Side-chain changes in a minibinder against a phage tail assembly chaperone

The starting design is a 94-residue minibinder whose two helices lie against a phage tail assembly chaperone from Xanthomonadales. Its second helix supplies most of the contacts, while its first reaches a neighbouring strand and loop. All structures and binding outcomes here are predictions from modelled complexes, not measurements.

Target sequence: MAKLSLNPSPTFDQVVKIPVPAGEAPVKCTFKHRGRKELQVFLEDIKGMTTEEVVRAVVLGWDLDDAFTPENVERLCNEYPGAGAAIFNTYIVEASGARKGN

Starting binder sequence: SIEFLEERIEKLRELLRKLRESIRKLREDRAKRAKFYQDKIRNADEEEAEEYKREYKKESEGSFHLLASLAKQLQMVREELEEEEEELEEAEEE

Backbone model:
Amino acid sequence: MAKLSLNPSPTFDQVVKIPVPAGEAPVKCTFKHRGRKELQVFLEDIKGMTTEEVVRAVVLGWDLDDAFTPENVERLCNEYPGAGAAIFNTYIVEASGARKGN
Amino acid sequence: SIEFLEERIEKLRELLRKLRESIRKLREDRAKRAKFYQDKIRNADEEEAEEYKREYKKESEGSFHLLASLAKQLQMVREELEEEEEELEEAEEE
């Protein structure tokens, strides 16, 4: 059995409101924490990313009944085309606004 | 020199306010766009709905770049403002 290796960087949970035809569906996502310098690198890298790549870059898990897998991320983004933007928007607001100090 | 620093700091604070407002407006605009596409997809036949989904996905990917650019600018302005405020504090102590 492979050893589960935890990233030393902390994570955080946040509810994302994903647009669906009937309104909004709340999904609790576990996000990867990025420090200031790591976030700056990520924000430069995002130009070349697809919706699915962005979700996989910032999310480590979710509270959907479906397993968090690359296939299910793709399914989410294709069935709910606004999901990636909603997830990223939630991530960047929390990641950039959570730092202490000015 | 002190007056120059004070003027620069005020310009940076104004830019910071405008960047925060731009991010807020982008979030509002995206909520409106989501509602627009939800309505179109819900009322469309299968072929039209798939076209709207593709269109919305592409529009959403474009918005990643804009939000990332604004967030990067915000971080850069905050860092510069901190440096200039430190410089002003040192000049006033002398």

At the centre, binder Phe64 and Leu67 rest on a largely nonpolar surface around target Phe88, flanked by salt bridges. Each candidate carries one or two swaps in the current lead, the best binder so far, and is compared with it.

With valine in place of Ala68, predicted affinity sinks below that of the starting design. This second-helix alanine only grazes target Leu43, Ile46 and Phe88. A branched side chain may crowd them, although the candidate yields no reliable pose to confirm this.

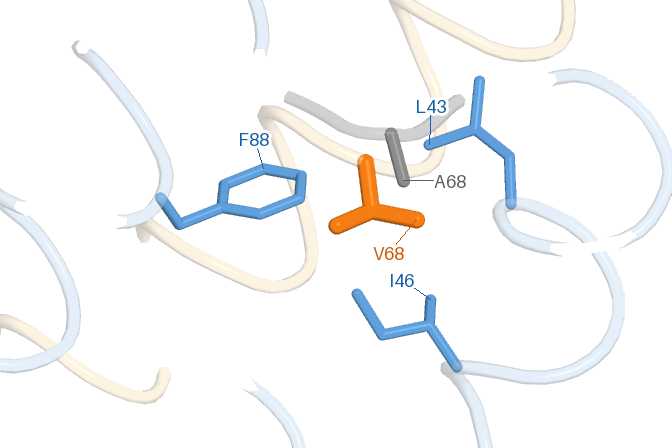
Valine in place of Ala68 near target Leu43, Ile46 and Phe88, with the old side chain gray, the new orange and target residues blue. Only one of the repeated predictions is pictured each time, with dashes for its possible hydrogen bonds; the discussion ignores those that don't recur across predictions.

Pairing leucine in place of Arg30 with glycine in place of Gln38 impairs modelled binding. Both sit in the first helix, where Arg30 brushes target Asn89 and Gln38 hydrogen-bonds to the backbone of target Val20 and Gly23. Glycine cannot supply those side-chain bonds, but the pose is too uncertain to establish a cause.

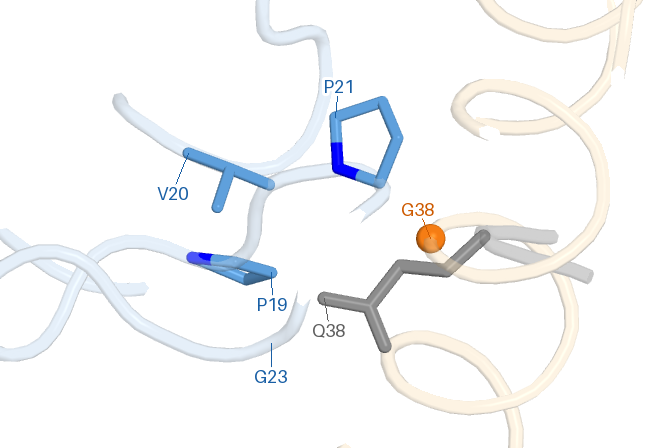
Glycine in place of Gln38, laid onto the earlier pose beside target Pro19, Val20 and Gly23.

With leucine in place of Arg30 and histidine in place of Arg78, the binder is expected to outbind the current lead. Leu30 lightly touches target Ala85, while position 78, in the second helix, trades a glancing contact with target Ser96 for one with target Arg36. Less positive charge near that arginine may help, though neither swap is tested alone. Both are carried forward.

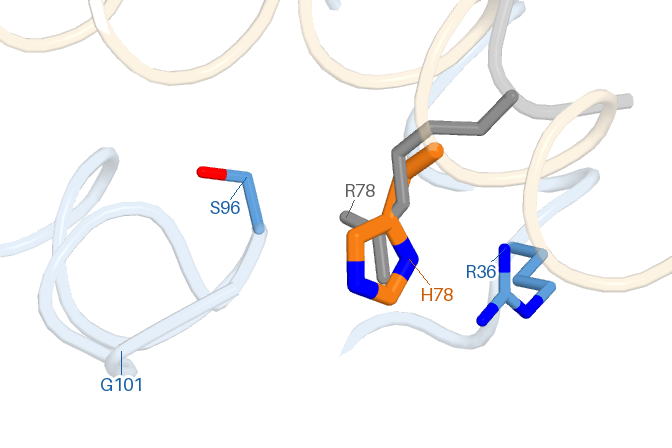
Histidine in place of Arg78, with target Arg36, Ser96 and Gly101.

Modelling suggests that glycine in place of Gln38, with asparagine in place of His65, greatly hinders recognition. In the lead, Gln38 bonds to the backbone of target Pro19 and Pro81, and His65 leans on target Lys47. No dependable pose emerges, so the loss of these contacts is only a plausible explanation.

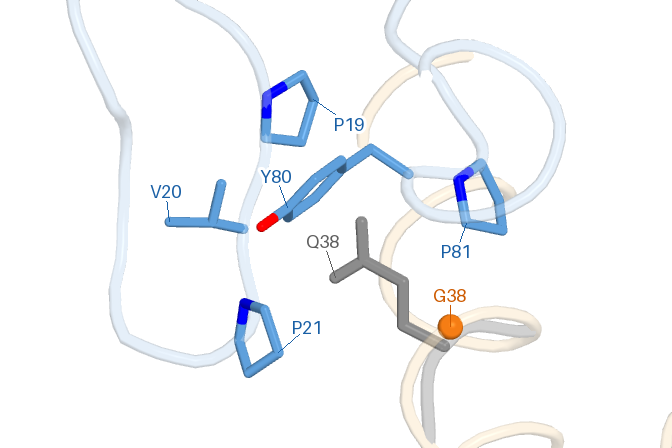
Glycine in place of Gln38, laid onto the earlier pose beside target Pro19, Val20 and Pro81.

With leucine in place of Arg20, predicted affinity rises above the current lead's. The first-helix arginine bonds to the backbone of target Gly97, Ala98 and Lys100, whereas leucine merely skims target Val93. The benefit may arise further along the helix, where binder Ala31, Ala34 and Lys35 gain contacts. Leu20 is kept.

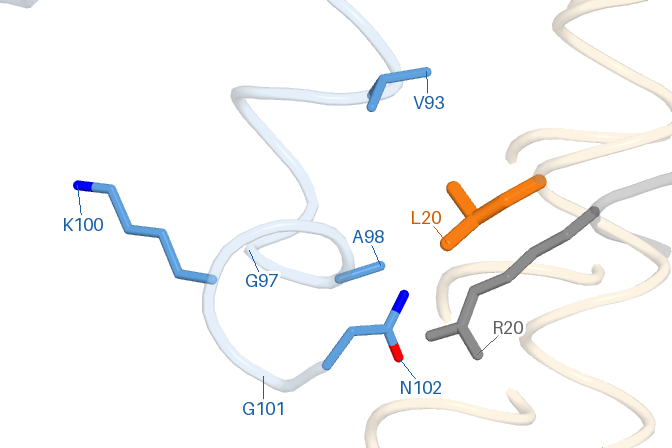
Leucine in place of Arg20, with target Val93, Gly97, Ala98 and Lys100.

Combining arginine in place of Lys35 with phenylalanine in place of Lys57 impairs computed binding. Arg35 still touches target Gly23 but loses the backbone bond there. Phe57 can reproduce neither the salt bridge to target Glu52 nor the hydrogen bond to target Asn78. Either swap could be responsible.

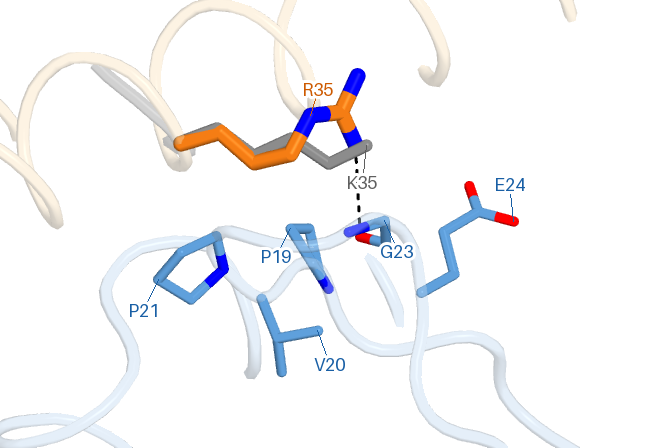
Arginine in place of Lys35, with target Pro19, Val20 and Gly23.

With glutamate in place of Gln38, the binder is expected to underperform the current lead. Glutamate still meets target Pro21 but loses the bonds to the backbone of target Pro19 and Pro81. The likely reason is that glutamine's amide can donate hydrogen bonds to carbonyl oxygens and a carboxylate cannot.

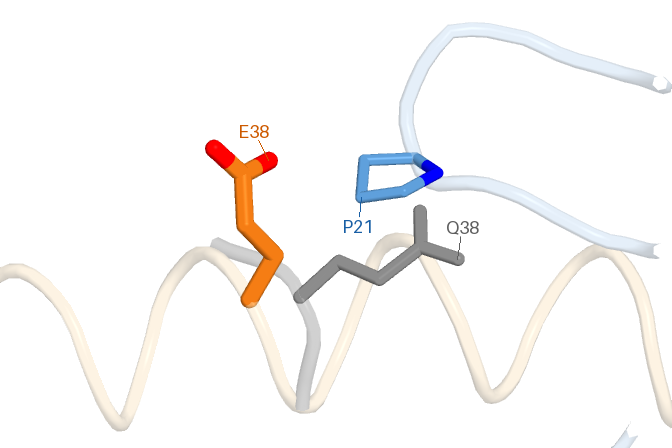
Glutamate in place of Gln38 beside target Pro21, with the old binder laid onto the new pose.

The model suggests that alanine in place of Lys53 hinders recognition. The salt bridge from the second helix to target Glu79 disappears, and binder Ala34 and Tyr37 lose contact with target Pro81. The charge pair probably steadies this edge of the interface.

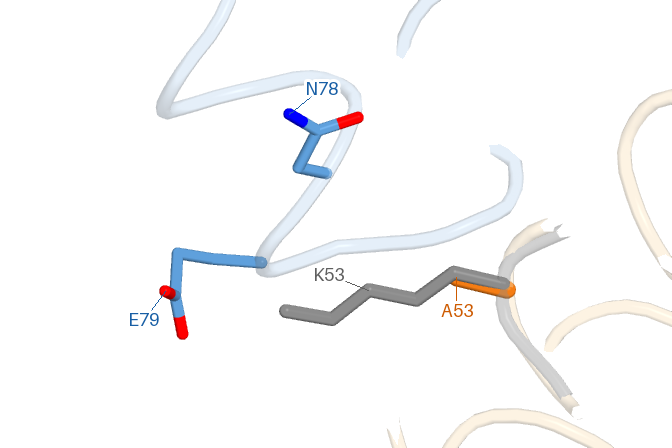
Alanine in place of Lys53, with target Asn78 and Glu79.

With phenylalanine in place of Tyr56 and glutamine in place of Lys72, predicted affinity falls below the current lead's. Phe56 stays against target Pro81 but, lacking a hydroxyl, makes no bond to the backbone of target Gly82. Gln72 keeps target Leu43 and loses target Glu44, an acid that probably prefers lysine. The two effects cannot be separated.

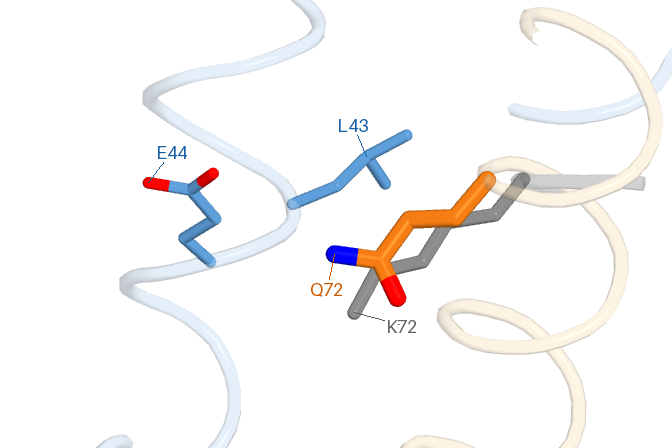
Glutamine in place of Lys72, with target Leu43 and Glu44.

Introducing isoleucine in place of Gln38 and lysine in place of Phe64 severely impairs modelled binding. Isoleucine lacks the amide that bonds to the target backbone, and lysine brings charge to where the ring covers target Thr51, Val54, Gly84 and Ala85. Both seem unfavourable, but there is no trustworthy pose to inspect.

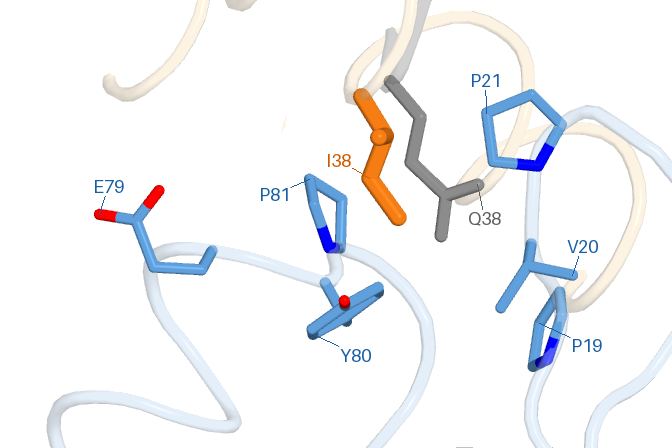
Isoleucine in place of Gln38, laid onto the earlier pose beside target Pro19, Val20, Pro21 and Pro81.

With isoleucine in place of Leu74, the binder is expected to outbind the current lead by a wide margin. Contact from this second-helix position to target Ser96 and Ala98 actually loosens, while binder Leu20 settles onto target Ala98 and binder Arg27 onto target Val93. Isoleucine's shape may let the first helix seat better. The swap is carried forward.

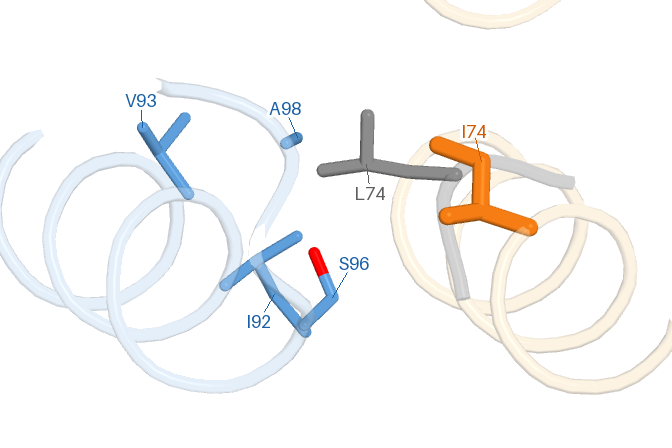
Isoleucine in place of Leu74, with target Ile92, Val93, Ser96 and Ala98.

Modelling suggests that aspartate in place of Glu83 leaves recognition about the same. Neither acid, late in the second helix, makes lasting contact with the target. The lead keeps Glu83.

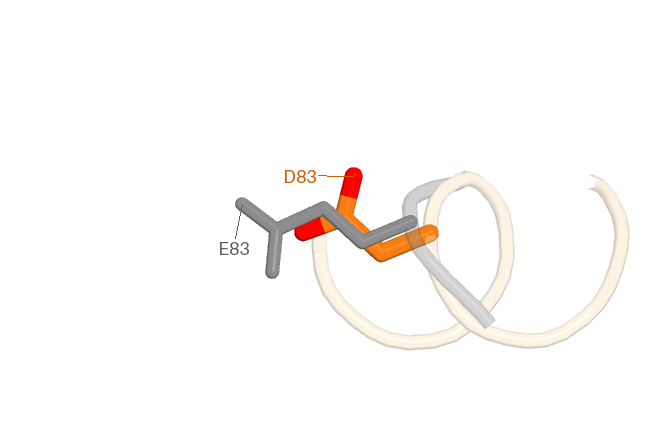
Aspartate in place of Glu83, with no target residue near enough to draw.

With valine in place of Ala68 and arginine in place of Lys72, predicted affinity sinks far below the current lead's. Val68 still meets target Ile46, and Arg72 preserves the salt bridge to target Glu44. However, the binder shifts, perhaps to accommodate the added bulk, and its Arg27 and Gln38 leave target Val93 and Pro19 respectively.

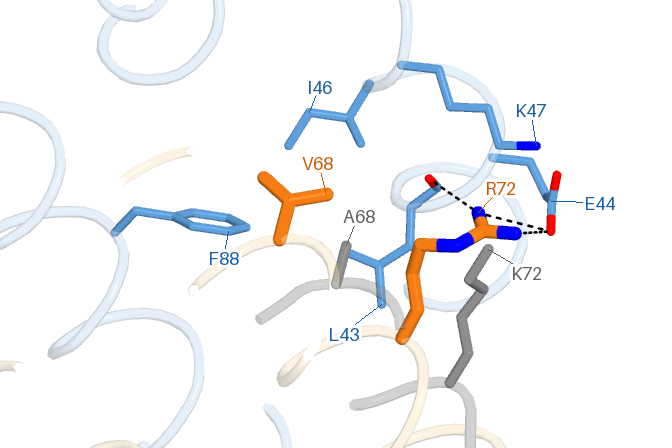
Arginine in place of Lys72 and valine in place of Ala68, with target Leu43, Glu44 and Ile46.

On its own, valine in place of Ala68 also greatly impairs computed binding. Contact with target Ile46 persists, but the pose again shifts and the same first-helix contacts go. Valine is thus sufficient for a large loss, suggesting room for only a small side chain.

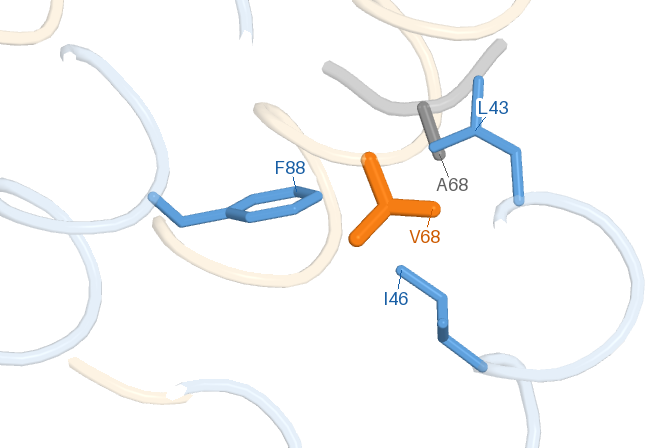
Valine in place of Ala68, with target Leu43, Ile46 and Phe88.

With valine in place of Leu16 and glycine in place of Leu67, the binder is expected to trail the current lead badly. Position 16 has no steady target contact in either form. Gly67 gives up leucine's packing against target Phe88, scarcely reaches target Asn89 and may loosen the helix, making it the likelier, though unproven, cause.

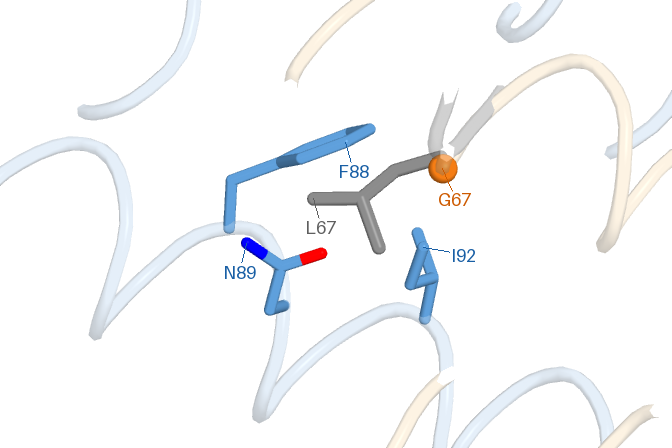
Glycine in place of Leu67, with target Phe88, Asn89 and Ile92.

The model suggests that phenylalanine in place of Ile23 strongly hinders recognition. Isoleucine just brushes target Val93, whereas the ring presses on target Ile92. Binder Leu20 and Arg27 lose their hold on target Ala98 and Val93, so the bulk may prop the first helix away.

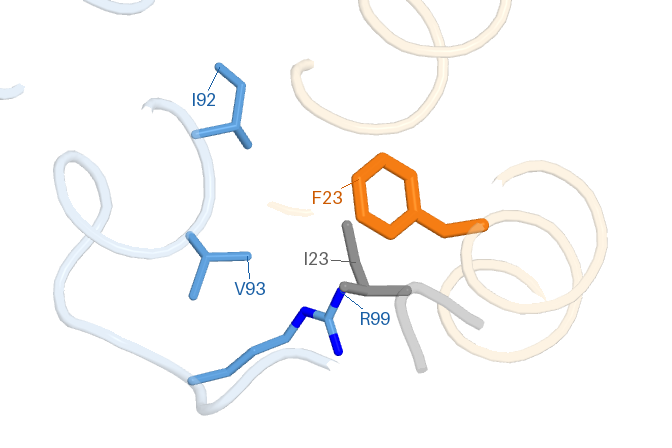
Phenylalanine in place of Ile23, with target Ile92, Val93 and Arg99.

With phenylalanine in place of Tyr56 and isoleucine in place of Leu67, predicted affinity drops far below the current lead's. Both positions keep their partners, and Ile67 adds target Ile92, so local contacts do not explain the result. Elsewhere, binder Leu20 and Arg27 again part from target Ala98 and Val93.

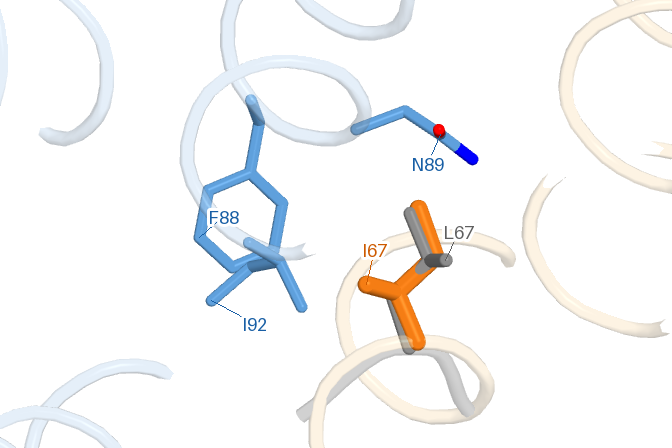
Isoleucine in place of Leu67, with target Phe88, Asn89 and Ile92.

Pairing serine in place of Arg27 with asparagine in place of Gln75 hardly moves modelled binding. Serine keeps the hydrogen bond to target Asn89, shedding both packing and a nearby like charge, target Arg99. Asn75 exchanges target Leu39 for bonds to target Gln40 and the backbone of target Arg36. Gains and losses may cancel, and neither swap is kept.

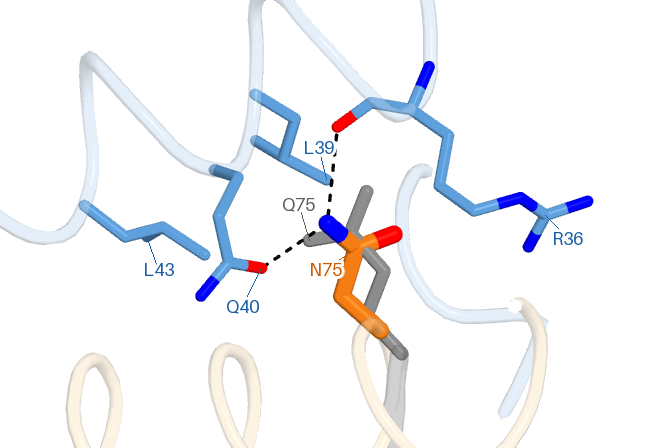
Asparagine in place of Gln75, with target Arg36, Leu39 and Gln40.

With isoleucine in place of Glu61, the binder is expected to fall far short of the current lead. This second-helix glutamate touches target Thr50 and bonds to both backbone and side chain of target Thr51, at the start of a helix, where a carboxylate is often favourable. Isoleucine only grazes that threonine, and the missing bonds probably explain the loss.

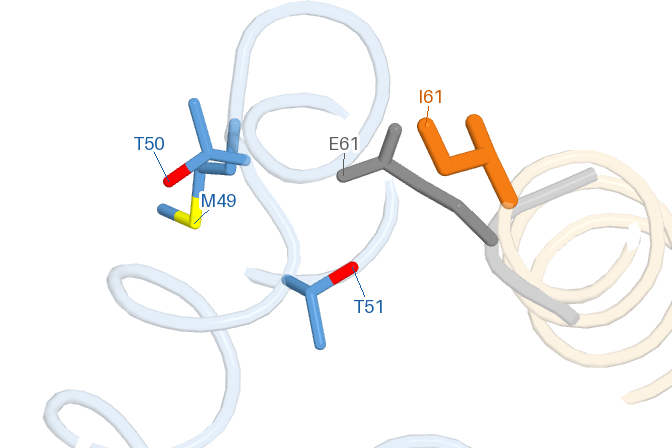
Isoleucine in place of Glu61, with target Met49, Thr50 and Thr51.

The best design overall has leucine in place of both Arg20 and Arg30, isoleucine in place of Leu74 and histidine in place of Arg78. Its interface is modelled with confidence, and it is predicted to bind far better than the start.

Final binder sequence: SIEFLEERIEKLRELLRKLLESIRKLREDLAKRAKFYQDKIRNADEEEAEEYKREYKKESEGSFHLLASLAKQIQMVHEELEEEEEELEEAEEE

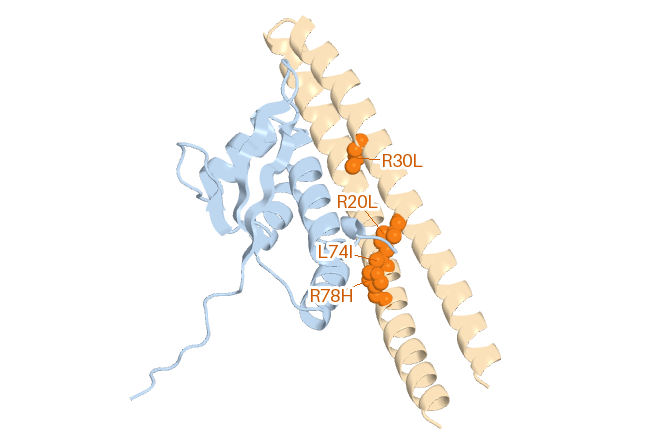
The final complex, with the target pale blue, the binder pale orange and side chains that differ from the start as orange spheres.

The predictions favor a binder with a closely fitted nonpolar centre: Phe64 and Leu67 against target Phe88, and a small Ala68 beside target Ile46. Around it they favor specific polar partners, namely an amide at binder position 38 for the target backbone, lysine at 53 for target Glu79 and glutamate at 61 for target Thr51. Support for binder Tyr56, Lys57, Phe64, Leu67 and Lys72 rests on their contacts and on paired swaps only. At the periphery, the predictions favor leucine at 20, isoleucine at 74, and Leu30 together with His78. They argue against added bulk at 23 or 68, against removing the polar anchors, and against assuming that a side chain improves a design simply by touching more of the target.